The starting design is an 87-residue helical minibinder that rests two of its helices against a mostly loop-built surface of its target, a chordate bromodomain-containing protein. Every structure and every effect on binding described here is computed, not measured.

Target sequence: EQTPLQEALNQLIRQLQRKDPSAFFSFPVTDLVAPGYSSIIKRPMDFSTMKDKVKKECYKSLDELMVDFKIMCENAMIYNKPDTIYHKAARKLLHSGMKILSQVCIE

Starting sequence: SYAYFIAKLYKLFISYLERIYGAKYKKAKKLLKEFKKEAEELLKELIKEVLDLTQDELEGFKELIKHYIQVSENAIQMVKEAEEAAQ

Structure prediction before any mutation:
């Protein structure tokens, strides 16, 4: 029994995740996986956290999801040097995802 | 489903990574070997059980395994350096 907004946000997350077929951004990055991560990245974000926020009705608009999506990608580009797989994947995902978001959020 | 296998691989990876950081160098190398084996078996199960698996998903899963192995190798190097520093 989801609200129309929850349905739209979940559909949007599914579209964005299709642009991450390696699932690099599906789960949280922790200090275990990325040493020193929490000292560098103050607002961690990933797709599983976004889905949980939709479930808990933390988003009031598609724009708020778009902000979290940008933060997720930007975190990876901040933490990881430009020549790394994660940095490159984050750049590509950000570019592809912002195109999707611009098409959905035109109102 | 593909998402199910992604979650299983993630849980497997985190479990082994925790054990690697808690082990001496020789044991950590053995743990990585075991992780590689289990990840390959999970890949085989993915191919068998997900009938509509796309090529992008298959290649993505393989790339994720490679990435988790690299993270684990980095962890093993840190374990080695910490062990050498303690001597």
């Amino acid at each position: 029994e989801q609200t129309p907004l929850q349905e739209a946000l979940n559909q949007l997350i599914r579209q964005l995740q299709r642009k991450d077929p390696s699932a690099f951004f599906s789960f949280p990055v922790t200090d275990l996986v990325a040493p020193g991560y929490s000292s560098i990245i103050k607002r961690p974000m990933d797709f599983s956290t976004m889905k949980d926020k939709v479930k808990k009705e933390c988003y009031k608009s598609l724009d708020e999801l778009m902000v979290d999506f940008k933060i997720m990608c930007e975190n990876a580009m901040i933490y990881n040097k430009p020549d790394t797989i994660y940095h490159k994947a984050a750049r590509k995902l950000l570019h592809s995802g912002m195109k999707i978001l611009s098409q959905v959020c035109i109102e | 489903s593909y998402a199910y296998f992604i979650a299983k691989l993630y849980k497997l990876f985190i479990s082994y990574l925790e054990r690697i950081y808690g082990a001496k160098y020789k044991k950590a190398k053995k743990l990585l070997k075991e992780f590689k084996k289990e990840a390959e078996e999970l890949l085989k199960e993915l191919i068998k059980e997900v009938l509509d698996l796309t090529q992008d998903e298959l290649e993505g899963f393989k790339e994720l395994i490679k990435h988790y192995i690299q993270v684990s190798e980095n962890a093993i190097q840190m374990v080695k350096e910490a062990e050498e520093a303690a001597q």

On binder helix 1, Y2 hydrogen-bonds to the backbone of target P21, I6 meets target A23, and Y10 lies against target F27. Further along, F13, I14, L17 and Y21 gather around target L32 and V33. On binder helix 3, D56 touches target P21, L64 and H67 share target F24, and H67 also hydrogen-bonds to target Y86. Binder V71 and M78 reach target V33 and P35, respectively.

Each variant makes one change to the parent sequence, meaning the best binder design so far, and is compared with it.

## Variant 1: I65->M

Relative to the parent sequence, I65->M is predicted to give an equivalent binder. Neither isoleucine nor methionine keeps steady contact with the target from this helix 3 position, so exchanging one hydrophobic side chain for another probably matters little to the interface. I65 stays.

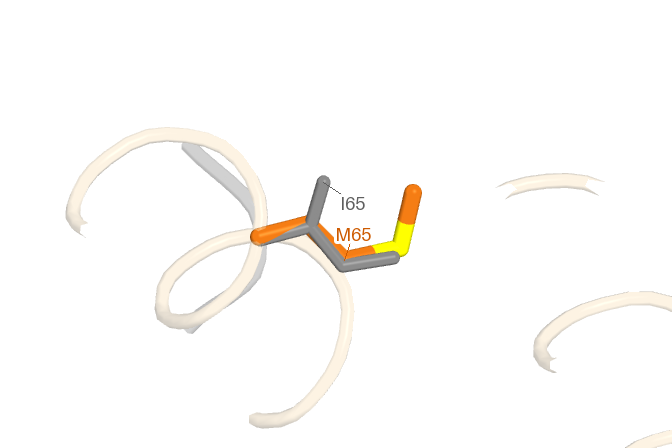
I65->M is shown with the old side chain in gray and the new in orange; target residues, blue in the close-ups, are too distant to appear here. Throughout, dashed lines are the polar contacts of just the one model drawn; the text follows the consensus of the predictions, so the two can differ.

## Variant 2: E18->I

In this model, E18->I appears to leave the design no better or worse at binding. The helix 1 glutamate only grazes target L32, and so does isoleucine. A hydrophobic side chain suits a leucine neighbor in principle, but this one seems to bury too little surface to help. The change is not kept.

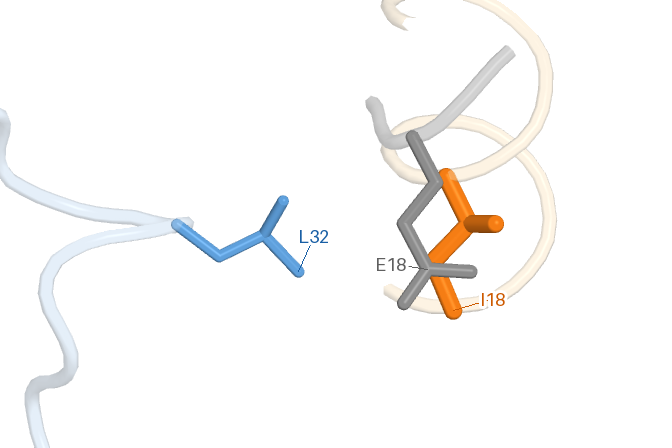
E18->I is shown beside target L32.

## Variant 3: F13->M

F13->M is predicted to be binding-neutral. Methionine takes over the ring's contact with target V33, while elsewhere on helix 1, A7 comes to touch target F27. A flexible nonpolar chain apparently covers the valine about as well as an aromatic ring does. The parent sequence retains F13.

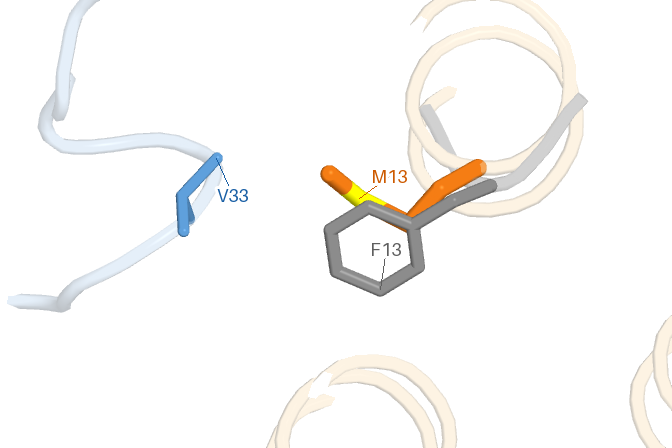
F13->M is shown with target V33.

## Variant 4: Y10->R

For Y10->R, the model expects binding to rise. Arginine lies against target F27 as tyrosine does, although binder I14, further along helix 1, loses its contact with target L32. Arginine's flat, positively charged guanidinium group can interact favorably with an aromatic face, and such a cation–π interaction is a plausible source of the gain. R10 enters the parent sequence.

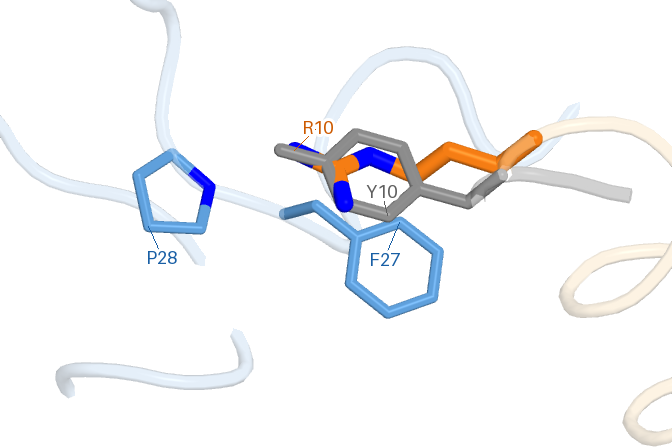
Y10->R is shown with target F27 and P28.

## Variant 5: L17->F

Compared with the parent sequence, which now carries R10, L17->F makes a far poorer predicted binder. Leucine nestles against target L32 and V33 from helix 1, whereas the phenylalanine variant cannot be placed reliably on the target. Both residues are hydrophobic, so the likely problem is the fit of a larger, rigid ring. L17 stays.

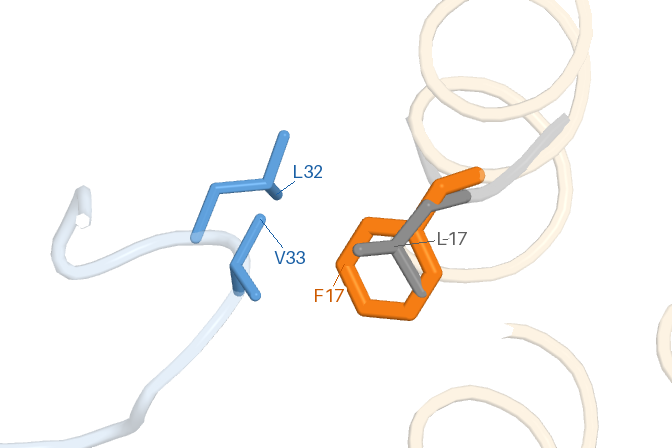
L17->F is overlaid on the earlier design's pose, with target L32 and V33.

## Variant 6: V71->F

As modelled, V71->F appears to leave the design much worse at binding. Valine on helix 3 touches target V33, but with phenylalanine the arrangement of the complex becomes uncertain. Binder F13 and L17 already adjoin the same target residue, which may leave little room for a ring. The change is discarded.

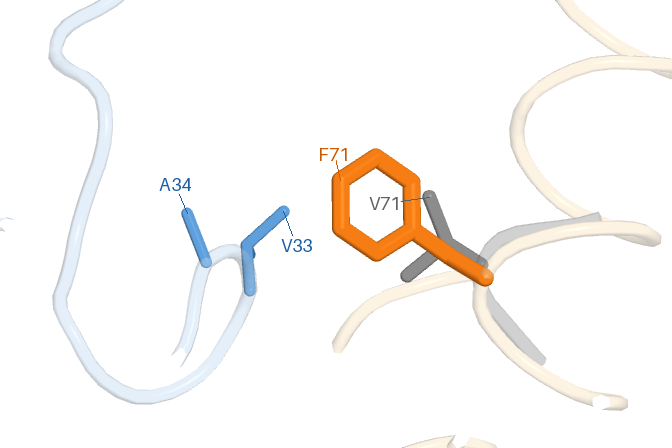
V71->F is shown with target V33 and A34.

## Variant 7: R10->K

R10->K is a large predicted loss for binding. Arginine rests on target F27, while the lysine variant finds no well-defined binding position. Lysine preserves the positive charge but ends in a compact ammonium group. This suggests that charge alone is insufficient here, and that arginine's reach or flat tip matters. R10 is retained.

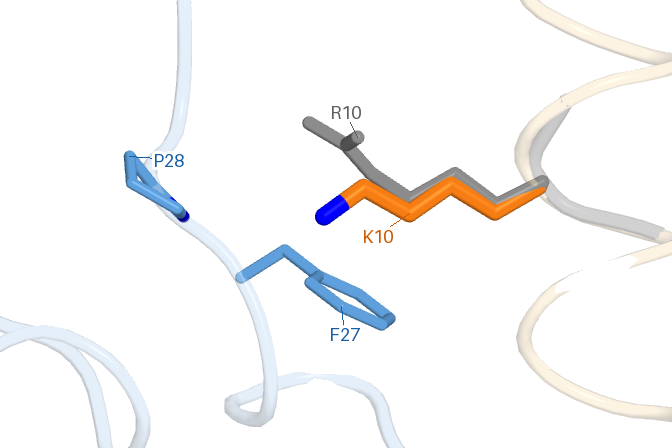
R10->K is superimposed on the earlier design's pose, beside target F27 and P28.

## Variant 8: E18->K

For E18->K, the model expects binding to hold. Lysine leans more fully on target L32 than glutamate does, presumably through its hydrocarbon stem. With acidic, hydrophobic and basic residues all faring alike, binder position 18 looks like a tolerant edge of the interface. The parent sequence keeps E18.

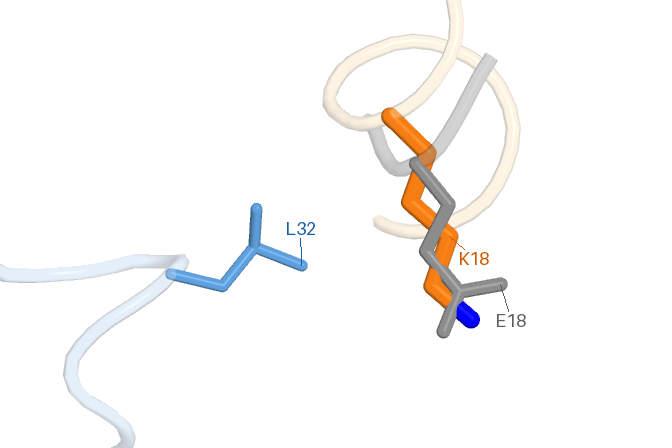
E18->K is shown next to target L32.

## Variant 9: E63->L

Relative to the parent sequence, E63->L is predicted to make a better binder. In the parent, this helix 3 glutamate hydrogen-bonds to target S22 and touches target F24. Leucine gives up the hydrogen bond but spans target F24 and I85. Binder L64 also gains contact with target S22, and binder H67 with target I85. Covering this nonpolar patch with an uncharged side chain probably outweighs the lost bond. L63 is carried forward alongside R10.

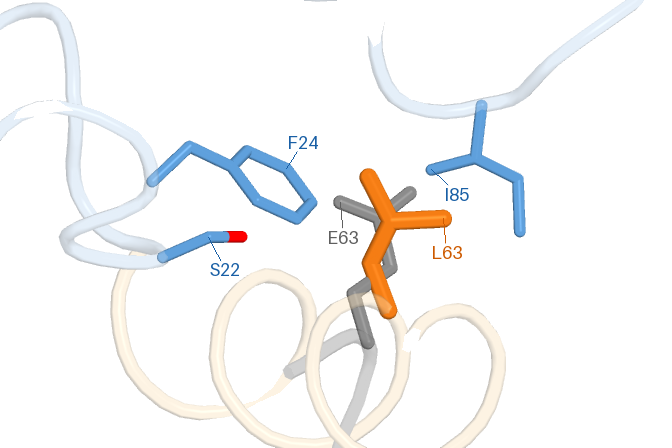
E63->L is shown among target S22, F24 and I85.

## Variant 10: L63->R

In this model, L63->R appears to leave the design far worse at binding. Leucine's fit against target F24 and I85 gives way to a complex with no dependable geometry. Arginine, like glutamate, fares worse than leucine, suggesting that this patch prefers a nonpolar partner to a charge of either sign. L63 stays.

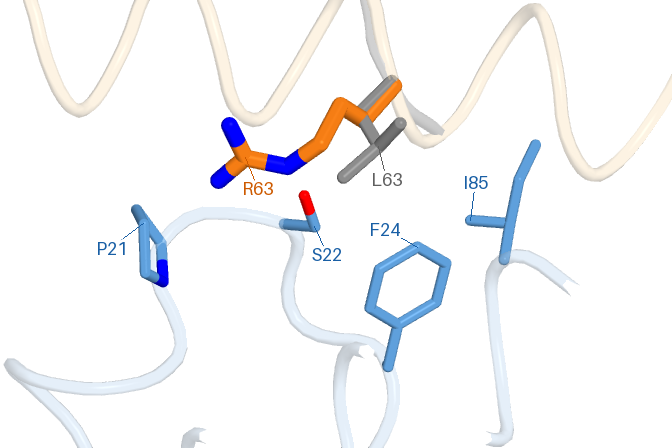
L63->R is overlaid on the earlier design's pose, with target P21, S22, F24 and I85.

## Variant 11: Y68->R

Y68->R is a severe loss for computed binding. The helix 3 tyrosine has no lasting contact with the target, yet the arginine variant cannot be positioned with confidence. The interface contacts do not explain this. One possibility is that tyrosine supports the binder's own fold. Y68 is retained.

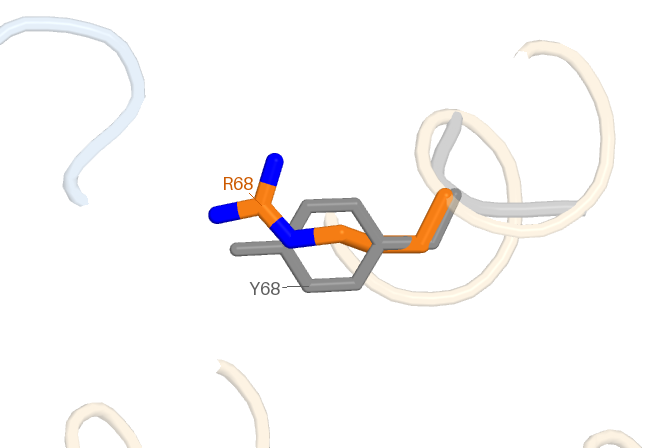
Y68->R is laid onto the earlier design's pose, with no target residue near enough to draw.

## Variant 12: R10->H

For R10->H, the model expects binding to fall. Histidine still meets target F27, and binder I6 now touches that ring too. On helix 3, however, L64 loses target S22 and H67 loses target I85. Histidine is flat but shorter and mostly uncharged. Together with the tyrosine and lysine results, this suggests a preference for arginine's combination of length, planarity and charge. R10 stays.

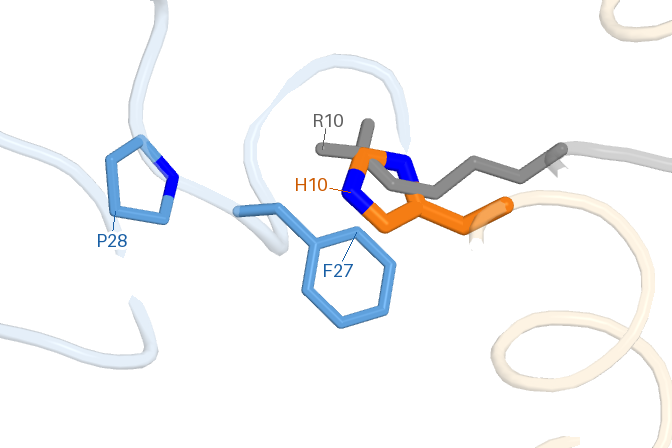
R10->H is shown with target F27 and P28.

## Variant 13: Y2->R

Set against the parent sequence, Y2->R gives a poorer predicted binder. Both residues hydrogen-bond to the backbone of target P21 from the start of helix 1, so the contacts offer no clear cause. Tyrosine's ring may simply be a better neighbor for proline. The change is dropped.

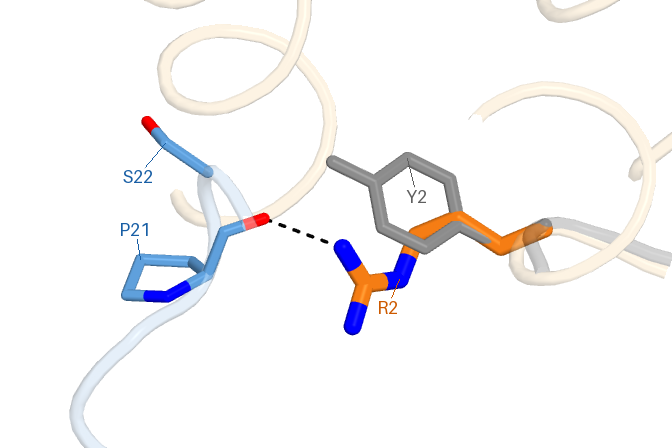
Y2->R is shown beside target P21 and S22.

## Variant 14: L64->A

As modelled, L64->A appears to leave the design better at binding. Despite its size, alanine keeps leucine's contacts with target S22 and F24. Binder Y2 now also presses against target P21, and binder I6 reaches target S22. Trimming this helix 3 side chain may let the target loop settle closer to helix 1. A64 joins R10 and L63 in the parent sequence.

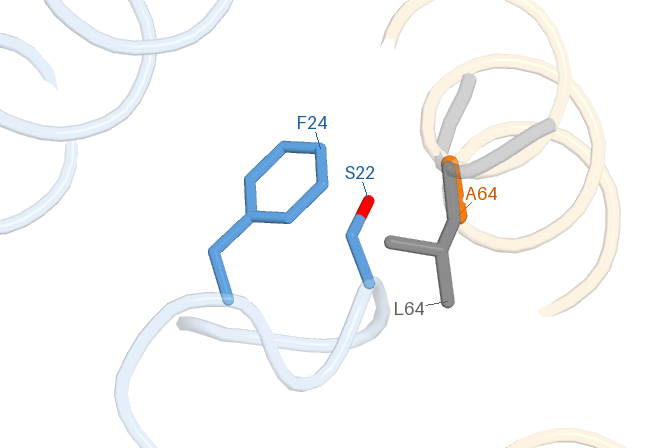
L64->A is shown with target S22 and F24.

## Variant 15: A64->K

A64->K is predicted to be a major loss for binding. Lysine still touches target S22 and F24 and adds hydrogen bonds to the backbone of target S22 and A23. Binder I14 regains target L32, while binder I6 loses target S22. Added bonds need not mean improvement: accommodating a long, charged chain here probably costs more than they return, consistent with alanine also outperforming leucine. A64 stays.

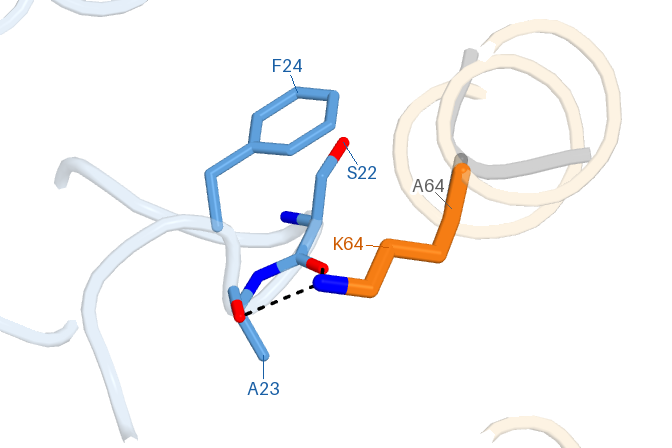
A64->K is shown among target S22, A23 and F24.

## Variant 16: L63->P

For L63->P, the model expects binding to fall sharply. Leucine bridges target F24 and I85, whereas the proline variant yields no trustworthy placement. Although nonpolar, proline lacks both leucine's reach and a backbone amide hydrogen, so it probably uncovers the patch and distorts helix 3. The parent sequence is unchanged.

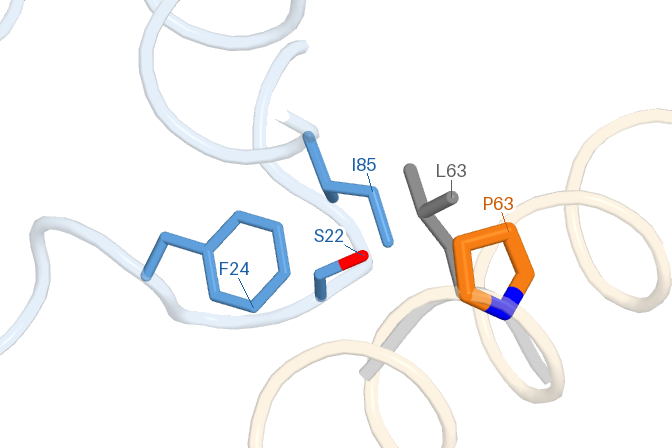
L63->P is superimposed on the earlier design's pose, with target S22, F24 and I85.

## The resulting design

The best design carries Y10->R + E63->L + L64->A. It is predicted to bind far better than the start, and its interface is modelled with confidence.

Final sequence: SYAYFIAKLRKLFISYLERIYGAKYKKAKKLLKEFKKEAEELLKELIKEVLDLTQDELEGFKLAIKHYIQVSENAIQMVKEAEEAAQ

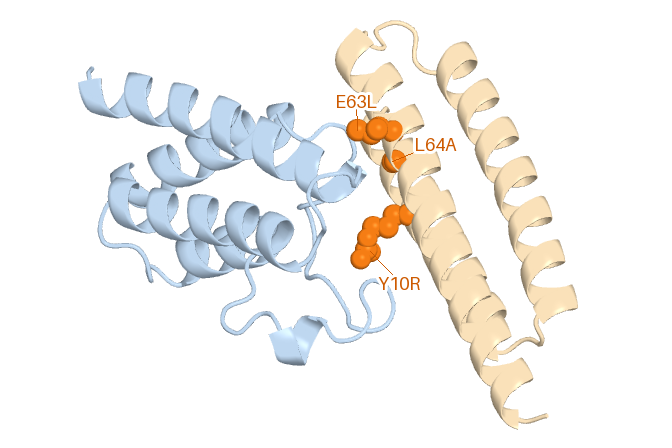
The whole final complex is shown with the target in pale blue, the binder in pale orange and the changed side chains R10, L63 and A64 as orange spheres.

## What this target wants from a binder

The predictions favor arginine at binder position 10 against target F27, a helix-compatible hydrophobic residue such as leucine at 63 across target F24 and I85, and a small alanine at 64 beside target S22 and F24. They also favor keeping tyrosine at 2 next to target P21 and leucine at 17 against target L32 and V33. Binder position 13 accepts phenylalanine or methionine, and 18 tolerates varied chemistry. Binder I6, Y21, G60, K66, H67 and M78 complete the modelled interface, with H67 spanning target F24, I85 and Y86, but their preferences are untested.

The predictions disfavor phenylalanine at binder positions 17 and 71, lysine or histidine in place of R10, arginine at 2, a charge or proline at 63, and bulk at 64, particularly lysine. They also argue against replacing binder Y68 with arginine, even though that tyrosine makes no steady contact with the target.